# Antibody Fv design against a molybdopterin synthase sulfur carrier subunit

Target, the sulfur carrier subunit from a Hyphomonadaceae bacterium: MAQFNVEIELYGAFRDFQQSGNIMLRLPIGANLAAIKAEFIAALKSHDPEFDSEALVEVSAFADDCTILGANYSLAGDAKLAILPPVNGG

Starting Fv: VH: QVQLQQSGPGLVKPSQTLSLTCTVAGGSVSSSDDPWSWIRQPAGKGLEWIGRIRYGRPTNYNPSLKSRVTISVDTSKNQFSLRLSSVTAEDTAVYYCARGLRLDFGTPPDEEVWGKGTTVTVSS VL: AIRMTQSPSSLSASVGDRVTITCQASQDVFFVVNWYQQKPGKAPKLLIYVTYNLDTGVPSRFSGSGFGTDFTFTISSLQPEDIATYYCQQLYDGTLTFGQGTKLEIK

Modelled complex:
Amino acid sequence: MAQFNVEIELYGAFRDFQQSGNIMLRLPIGANLAAIKAEFIAALKSHDPEFDSEALVEVSAFADDCTILGANYSLAGDAKLAILPPVNGG
Amino acid sequence: QVQLQQSGPGLVKPSQTLSLTCTVAGGSVSSSDDPWSWIRQPAGKGLEWIGRIRYGRPTNYNPSLKSRVTISVDTSKNQFSLRLSSVTAEDTAVYYCARGLRLDFGTPPDEEVWGKGTTVTVSS
Amino acid sequence: AIRMTQSPSSLSASVGDRVTITCQASQDVFFVVNWYQQKPGKAPKLLIYVTYNLDTGVPSRFSGSGFGTDFTFTISSLQPEDIATYYCQQLYDGTLTFGQGTKLEIK
């Protein structure tokens, strides 16, 4: 099964987890948003074993440069994405 | 830098297929990062996004139009095109092509580029 | 399909007034809504991206807020050059939807 590099650029509070400003993931072809999110959480826990902000990830958006990722997203190649925490609770 | 030149007929009969073409200068339709987009606006009404194509990536369409619309790229002519089938009077609008918005979540986005628009009338 | 319902459809206000326009999404679009200004005969111009952020050169009297389904666009002190039609835009899950627009006029 083909594997792709997924770069997640970190914004807002997420920048506290990685000085480089991004986290690199490996994910298979067809990975959906849930799979990307799970792998991202695992990577954050790897960088900070006391990571406890899964709730922040759940209310944050994953995006590319044109759209917010949702239920119909399916990984088809290397991707450059962003994770965007909410600025206010709305 | 990027400039867009629209072409296509201004009058289309009901039930026919509307076909519009946008020629890109100062850039390439085969760039996988650029969202080549179609938007329409009926006279005195709001904007309706039709869809976008990014070369080598899945094409995205407005779900309300998806059954009737095709957006395609011709790399040899550096063009992208809109085909809208089975038109009715409700498809009468100004049609714009654009290099759509590209977001950069750390800085302001790149400027969108819009064509001048093509007025399309659907009438017998 | 996600619908964006803008309110009001038209609005008259005086120079110096605070103007508020709202957009309601038919489902959760998180917090990524853009706002555009369109003057007659011209293409729309981005004012606010990702709900809160001013585009380059946009005056500070413009602001945005919201999360989920309810979004607000505000002009803190209306100026004569702000006469235009304003559109919200969502970009969730690969699609884009504009609100129907709010025509803003000066009394």

The site centres on the target loop from D64 to Y73. The heavy chain meets its acidic end, D64 and D65, along with C66 and a neighbouring hydrophobic patch of target Y11, A63, A82 and L84. The light chain follows the loop from T67 to N72 and also reaches target V59 to A61 and L84 to V87. Numbering is sequential along each chain, not by an antibody scheme.

All structures and outcomes here are computed predictions, with no laboratory measurement. Each design is built from and compared with the best so far, called the working design.

## The hydrophobic patch and acidic pair

Design 1 swaps heavy-chain F to H at position 105, which is predicted to be strongly unfavorable for binding. In CDR-H3, F105 rests against target Y11, A63, A82 and L84, while the histidine variant cannot be placed reliably. A smaller, more polar ring probably suits this patch poorly.

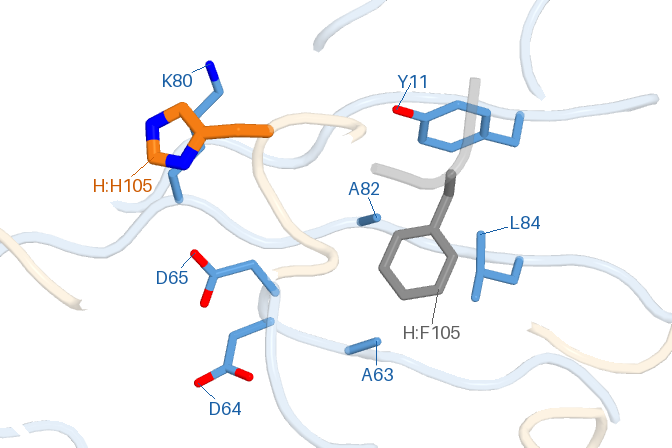
Heavy-chain F to H at position 105, overlaid on the earlier pose, with the old side chain gray, the new one orange and target residues including Y11, A63, A82 and L84 blue. Throughout, dashed lines are the polar contacts of just the one model drawn; the text follows the consensus of the predictions, so the two can differ.

Design 2 combines heavy-chain R to E at position 57 and L to F at position 103, leaving the predicted stability of the complex about unchanged. R57 only grazes target D64 and D65, and E57 makes no lasting contact. F103 keeps the backbone hydrogen bond to target D65 and adds packing on C66, while heavy-chain R54 loses its contacts with target D64 and C66. These changes may cancel, and neither swap is kept.

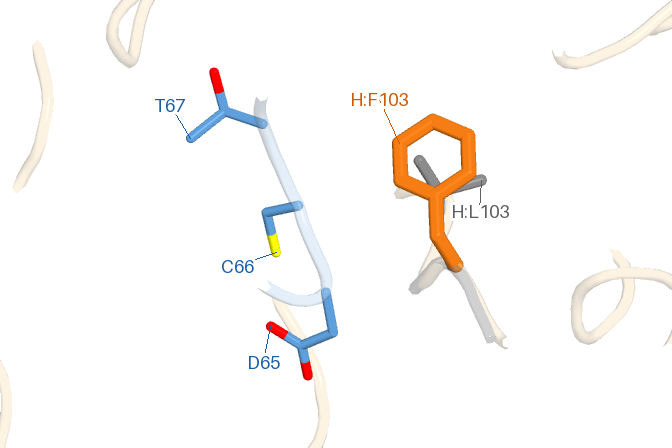
Heavy-chain L to F at position 103, with target D65, C66 and T67.

## Along the loop from C66 to N72

Design 3 changes heavy-chain P to F at position 35 and light-chain V to M at position 32, and predicted affinity falls sharply. P35 lies against target C66 and V32 against target I68, but the variant has no dependable pose. Either larger side chain could be crowding the loop.

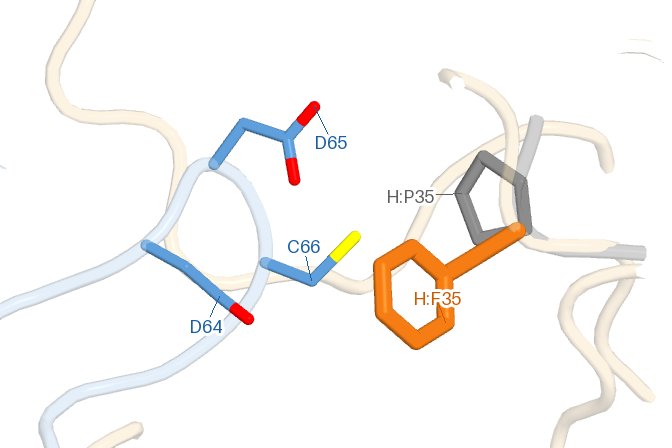
Heavy-chain P to F at position 35, overlaid on the earlier pose beside target D64, D65 and C66.

In design 4, light-chain F to H at position 30 with D to N at position 93 is predicted to be very unfavorable. F30 covers target V59 to A61, and D93 hydrogen-bonds to target I68, G70 and N72. After the swaps, the binding geometry is uncertain. Asparagine may accept hydrogen bonds from the loop less well than aspartate, though the two swaps cannot be separated here.

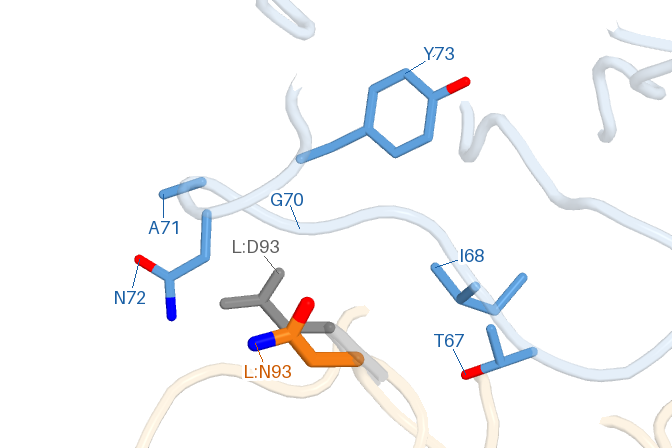
Light-chain D to N at position 93, with target residues including I68, G70, A71 and N72.

Design 5, heavy-chain P to E at position 35 alone, greatly destabilizes the modelled complex. Proline's packing on target C66 gives way to no clear arrangement. Glutamate adds length and negative charge near target D64 and D65, and losing proline may also loosen CDR-H1.

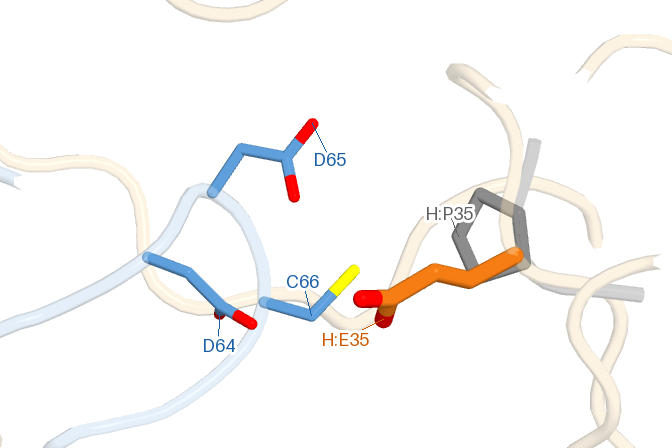
Heavy-chain P to E at position 35, overlaid on the earlier pose beside target D64, D65 and C66.

Design 6 takes light-chain L to G at position 91 and G to Q at position 94, and expected affinity drops steeply. Both original residues hydrogen-bond through their backbones to target T67, and L91 also pairs with the backbone of target I68. No convincing complex emerges afterwards. Adding one glycine and removing another may alter the CDR-L3 shape that aligns these bonds.

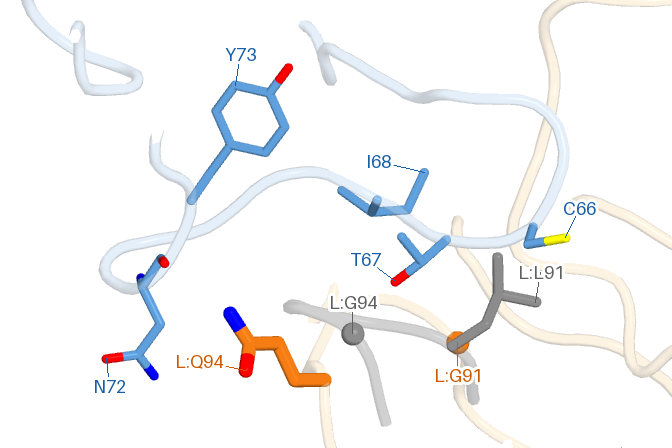
Light-chain L to G at position 91 and G to Q at position 94, overlaid on the earlier pose near target T67, I68 and N72.

## The CDR-H3 margin and the contacts around I68

Design 7 swaps heavy-chain T to K at position 107, which is predicted to favor binding. Neither residue touches the target consistently, so contacts do not explain the gain, although longer-range attraction to the acidic target is possible. This replaces the starting Fv as the working design.

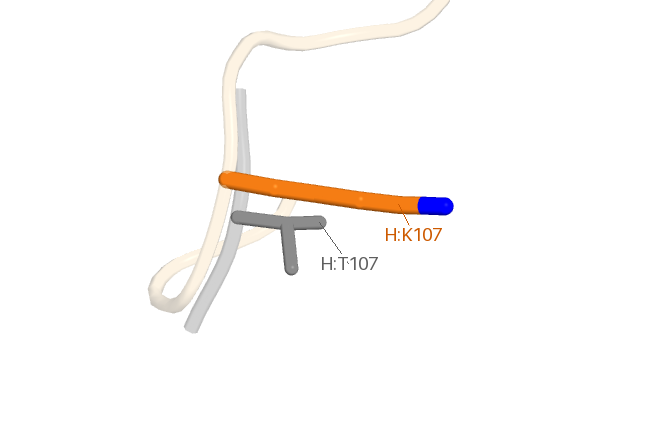
Heavy-chain T to K at position 107, with no target residue close enough to draw.

Design 8 pairs light-chain F to N at position 30 with L to A at position 91, and stabilizes the modelled complex. Position 30 shifts from target A61 to I68. A91 still packs on target T67 and pairs with the I68 backbone, though it and light-chain D93 each lose a hydrogen bond to T67. Heavy-chain L103 gains contact with target C66. Smaller side chains may let the Fv settle better along the loop, and both swaps carry forward.

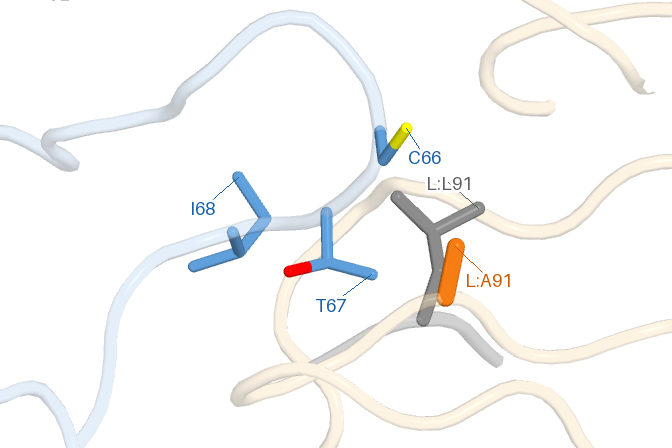
Light-chain L to A at position 91, with target C66, T67 and I68.

## The loops facing Y11, D65 and C66

Design 9 introduces heavy-chain G to D at position 106, and predicted affinity falls a long way. Glycine just brushes target Y11, and the aspartate variant has no trustworthy placement. Contacts offer no clear explanation.

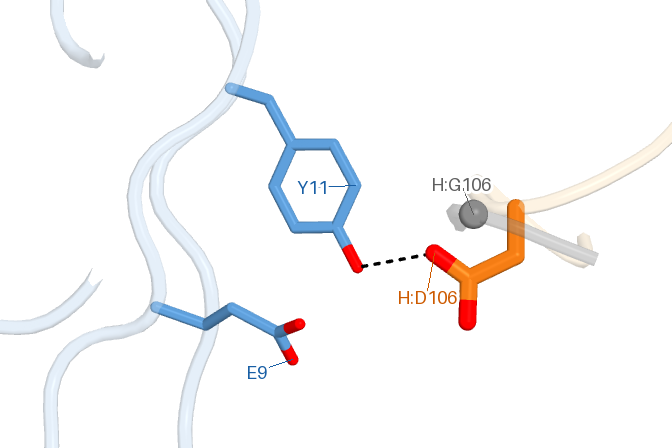
Heavy-chain G to D at position 106, with target E9 and Y11.

In design 10, heavy-chain L to I at position 101 is computed to be highly unfavorable. Both residues only skim target D65 and C66. Elsewhere, heavy-chain R102 stops packing on target D65 and light-chain F31 picks up target V87. These small shifts hardly account for the loss, but branching nearer the backbone may strain CDR-H3.

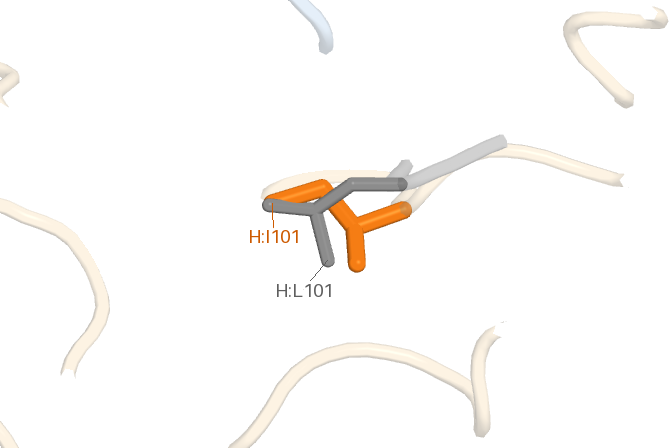
Heavy-chain L to I at position 101, with no target residue near enough to show.

Design 11, heavy-chain R to K at position 54 with F to L at position 105, severely destabilizes the predicted complex. R54 forms salt bridges with target D64 and D65, and F105 covers the hydrophobic patch, but the variant cannot be positioned with confidence. Charge and hydrophobicity survive, so arginine's broad hydrogen-bonding head, phenylalanine's ring or both may matter.

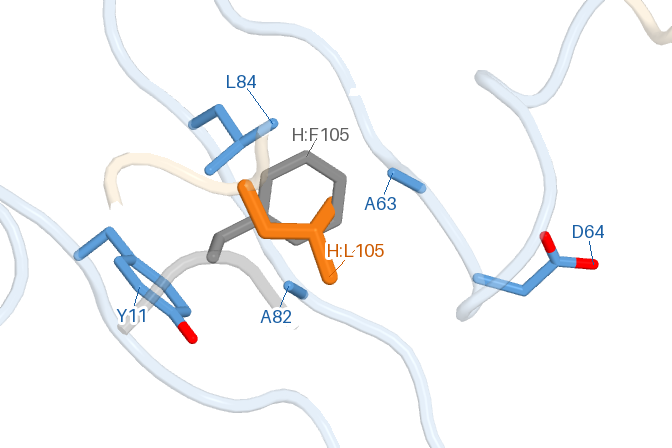
Heavy-chain F to L at position 105, with target Y11, A63, D64, A82 and L84.

Design 12 changes heavy-chain L to Q at position 103, and expected affinity plunges. Leucine packs on target D65 and C66 while bonding to the D65 backbone, whereas glutamine leaves the pose unresolved. Since phenylalanine is tolerated in design 2, a hydrophobic side chain may help shield that bond.

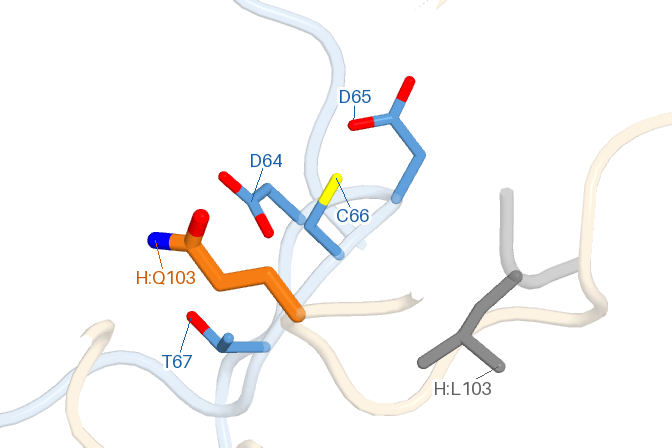
Heavy-chain L to Q at position 103, overlaid on the earlier pose beside target D64 to T67.

Design 13 swaps heavy-chain R to Q at position 57, which is predicted to be favorable. In the working design R57 now forms a salt bridge with target D65, while Q57 has no persistent contact. Heavy-chain R54 also loses its bridge to target D64, and heavy-chain R102 its packing on D65. Lost contacts do not explain a gain, though both of those arginines already engage D65 and may make R57 redundant. The swap carries forward.

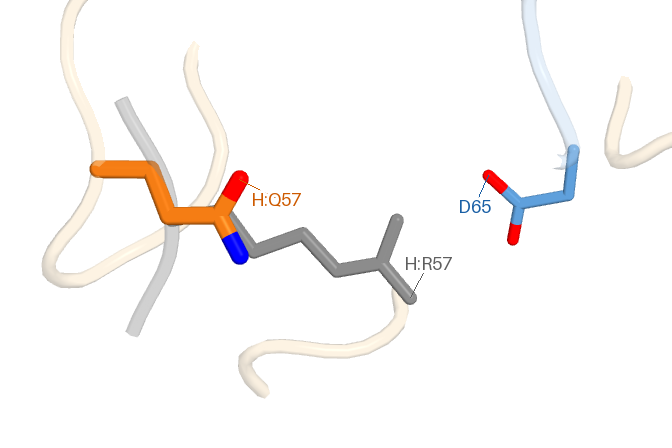
Heavy-chain R to Q at position 57, with target D65.

Design 14 joins heavy-chain S to G at position 32 with light-chain L to V at position 96, and strongly destabilizes the modelled complex. Position 32 has no regular target contact either way, and V96 loses leucine's faint touch on target C66 and T67. Heavy-chain R54 regains target D64 and C66, but heavy-chain D33 comes close to target D65. Repulsion between those acids may outweigh the recovered contacts.

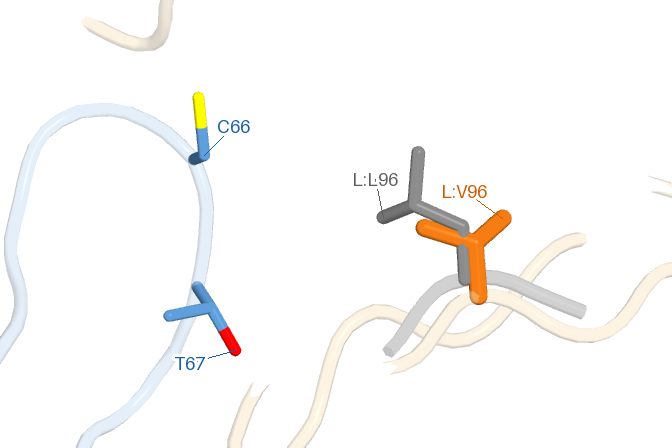
Light-chain L to V at position 96, with target C66 and T67.

Design 15 repeats heavy-chain G to D at position 106, now alongside Q57, and predicted affinity holds roughly steady. Where glycine hardly reaches target Y11, aspartate packs on it and forms a salt bridge with target R15. Light-chain F31 also gains target I68. These additions bring no clear benefit, and the swap is dropped. The contrast with design 9 suggests that its effect depends on the surrounding sequence.

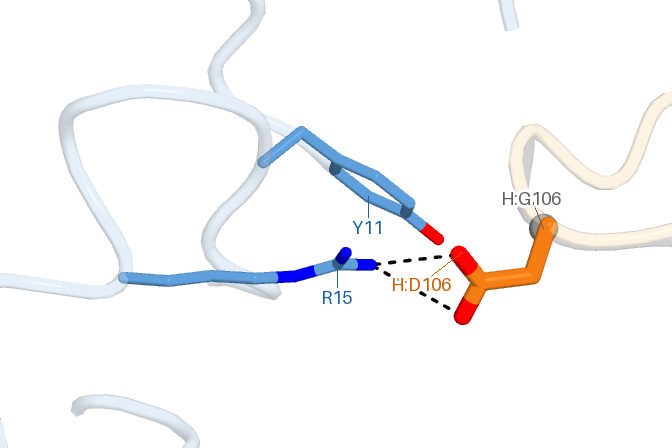
Heavy-chain G to D at position 106, with target Y11 and R15.

## CDR-L3 beside T67

Design 16 returns light-chain A to L at position 91, which is predicted to be unfavorable. Leucine keeps alanine's contacts and restores the backbone hydrogen bond to target T67. Light-chain F31 gains target P85 and P86, and light-chain Y92 gains target G70, but light-chain N30 leaves target I68. This reversal isolates a benefit of alanine when N30 is present, perhaps because it lets N30 reach the loop. A91 stays.

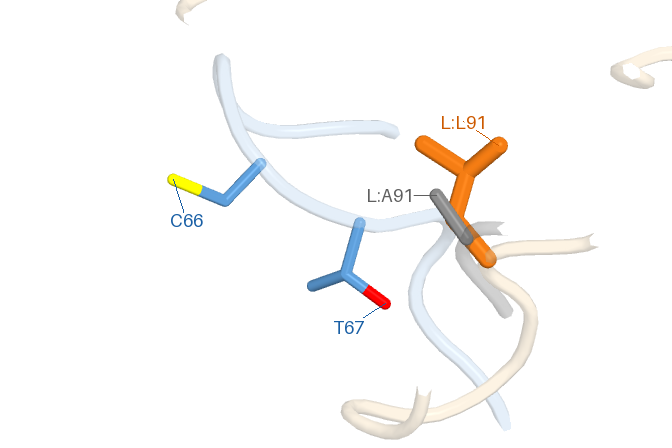
Light-chain A to L at position 91, with target C66 and T67.

## The whole interface

Design 13 is the best overall and is predicted to bind far better than the start, with a confidently modelled interface. It carries heavy-chain Q57 and K107 and light-chain N30 and A91.

Final Fv: VH: QVQLQQSGPGLVKPSQTLSLTCTVAGGSVSSSDDPWSWIRQPAGKGLEWIGRIRYGQPTNYNPSLKSRVTISVDTSKNQFSLRLSSVTAEDTAVYYCARGLRLDFGKPPDEEVWGKGTTVTVSS VL: AIRMTQSPSSLSASVGDRVTITCQASQDVNFVVNWYQQKPGKAPKLLIYVTYNLDTGVPSRFSGSGFGTDFTFTISSLQPEDIATYYCQQAYDGTLTFGQGTKLEIK

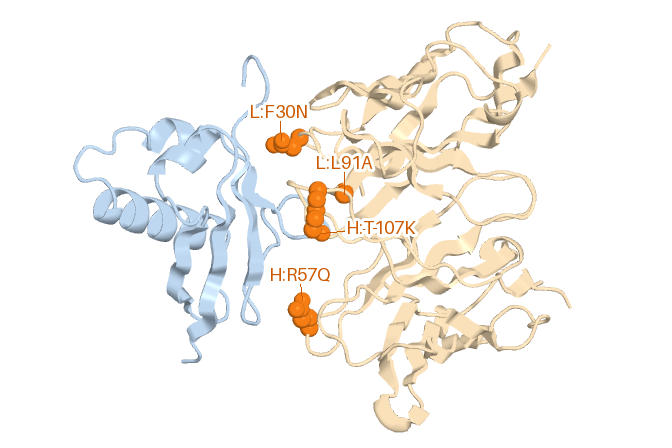
The final complex, with the target pale blue, the binder pale orange and side chains that differ from the start as orange spheres.

On the heavy chain, the predictions favor phenylalanine at 105 on the hydrophobic patch, a hydrophobic residue at 103 over the backbone bond to target D65, and proline at 35 against target C66. Arginines at 54 and 102 supply the salt bridges to D65, while glutamine at 57, leucine at 101 and lysine at 107 are preferred despite little direct contact.

On the light chain, they favor a CDR-L3 whose backbone bonds to target T67 and I68, with a small alanine at 91 accompanied by N30. Light-chain D93, which bonds to target G70 through N72, and light-chain G94 look worth preserving, though each is changed only in a paired swap.

The predictions argue against polar replacements at heavy-chain 103 and 105, and against bringing acidic side chains close to target D65. Even conservative swaps can be costly here, and extra contacts alone do not ensure better predicted binding.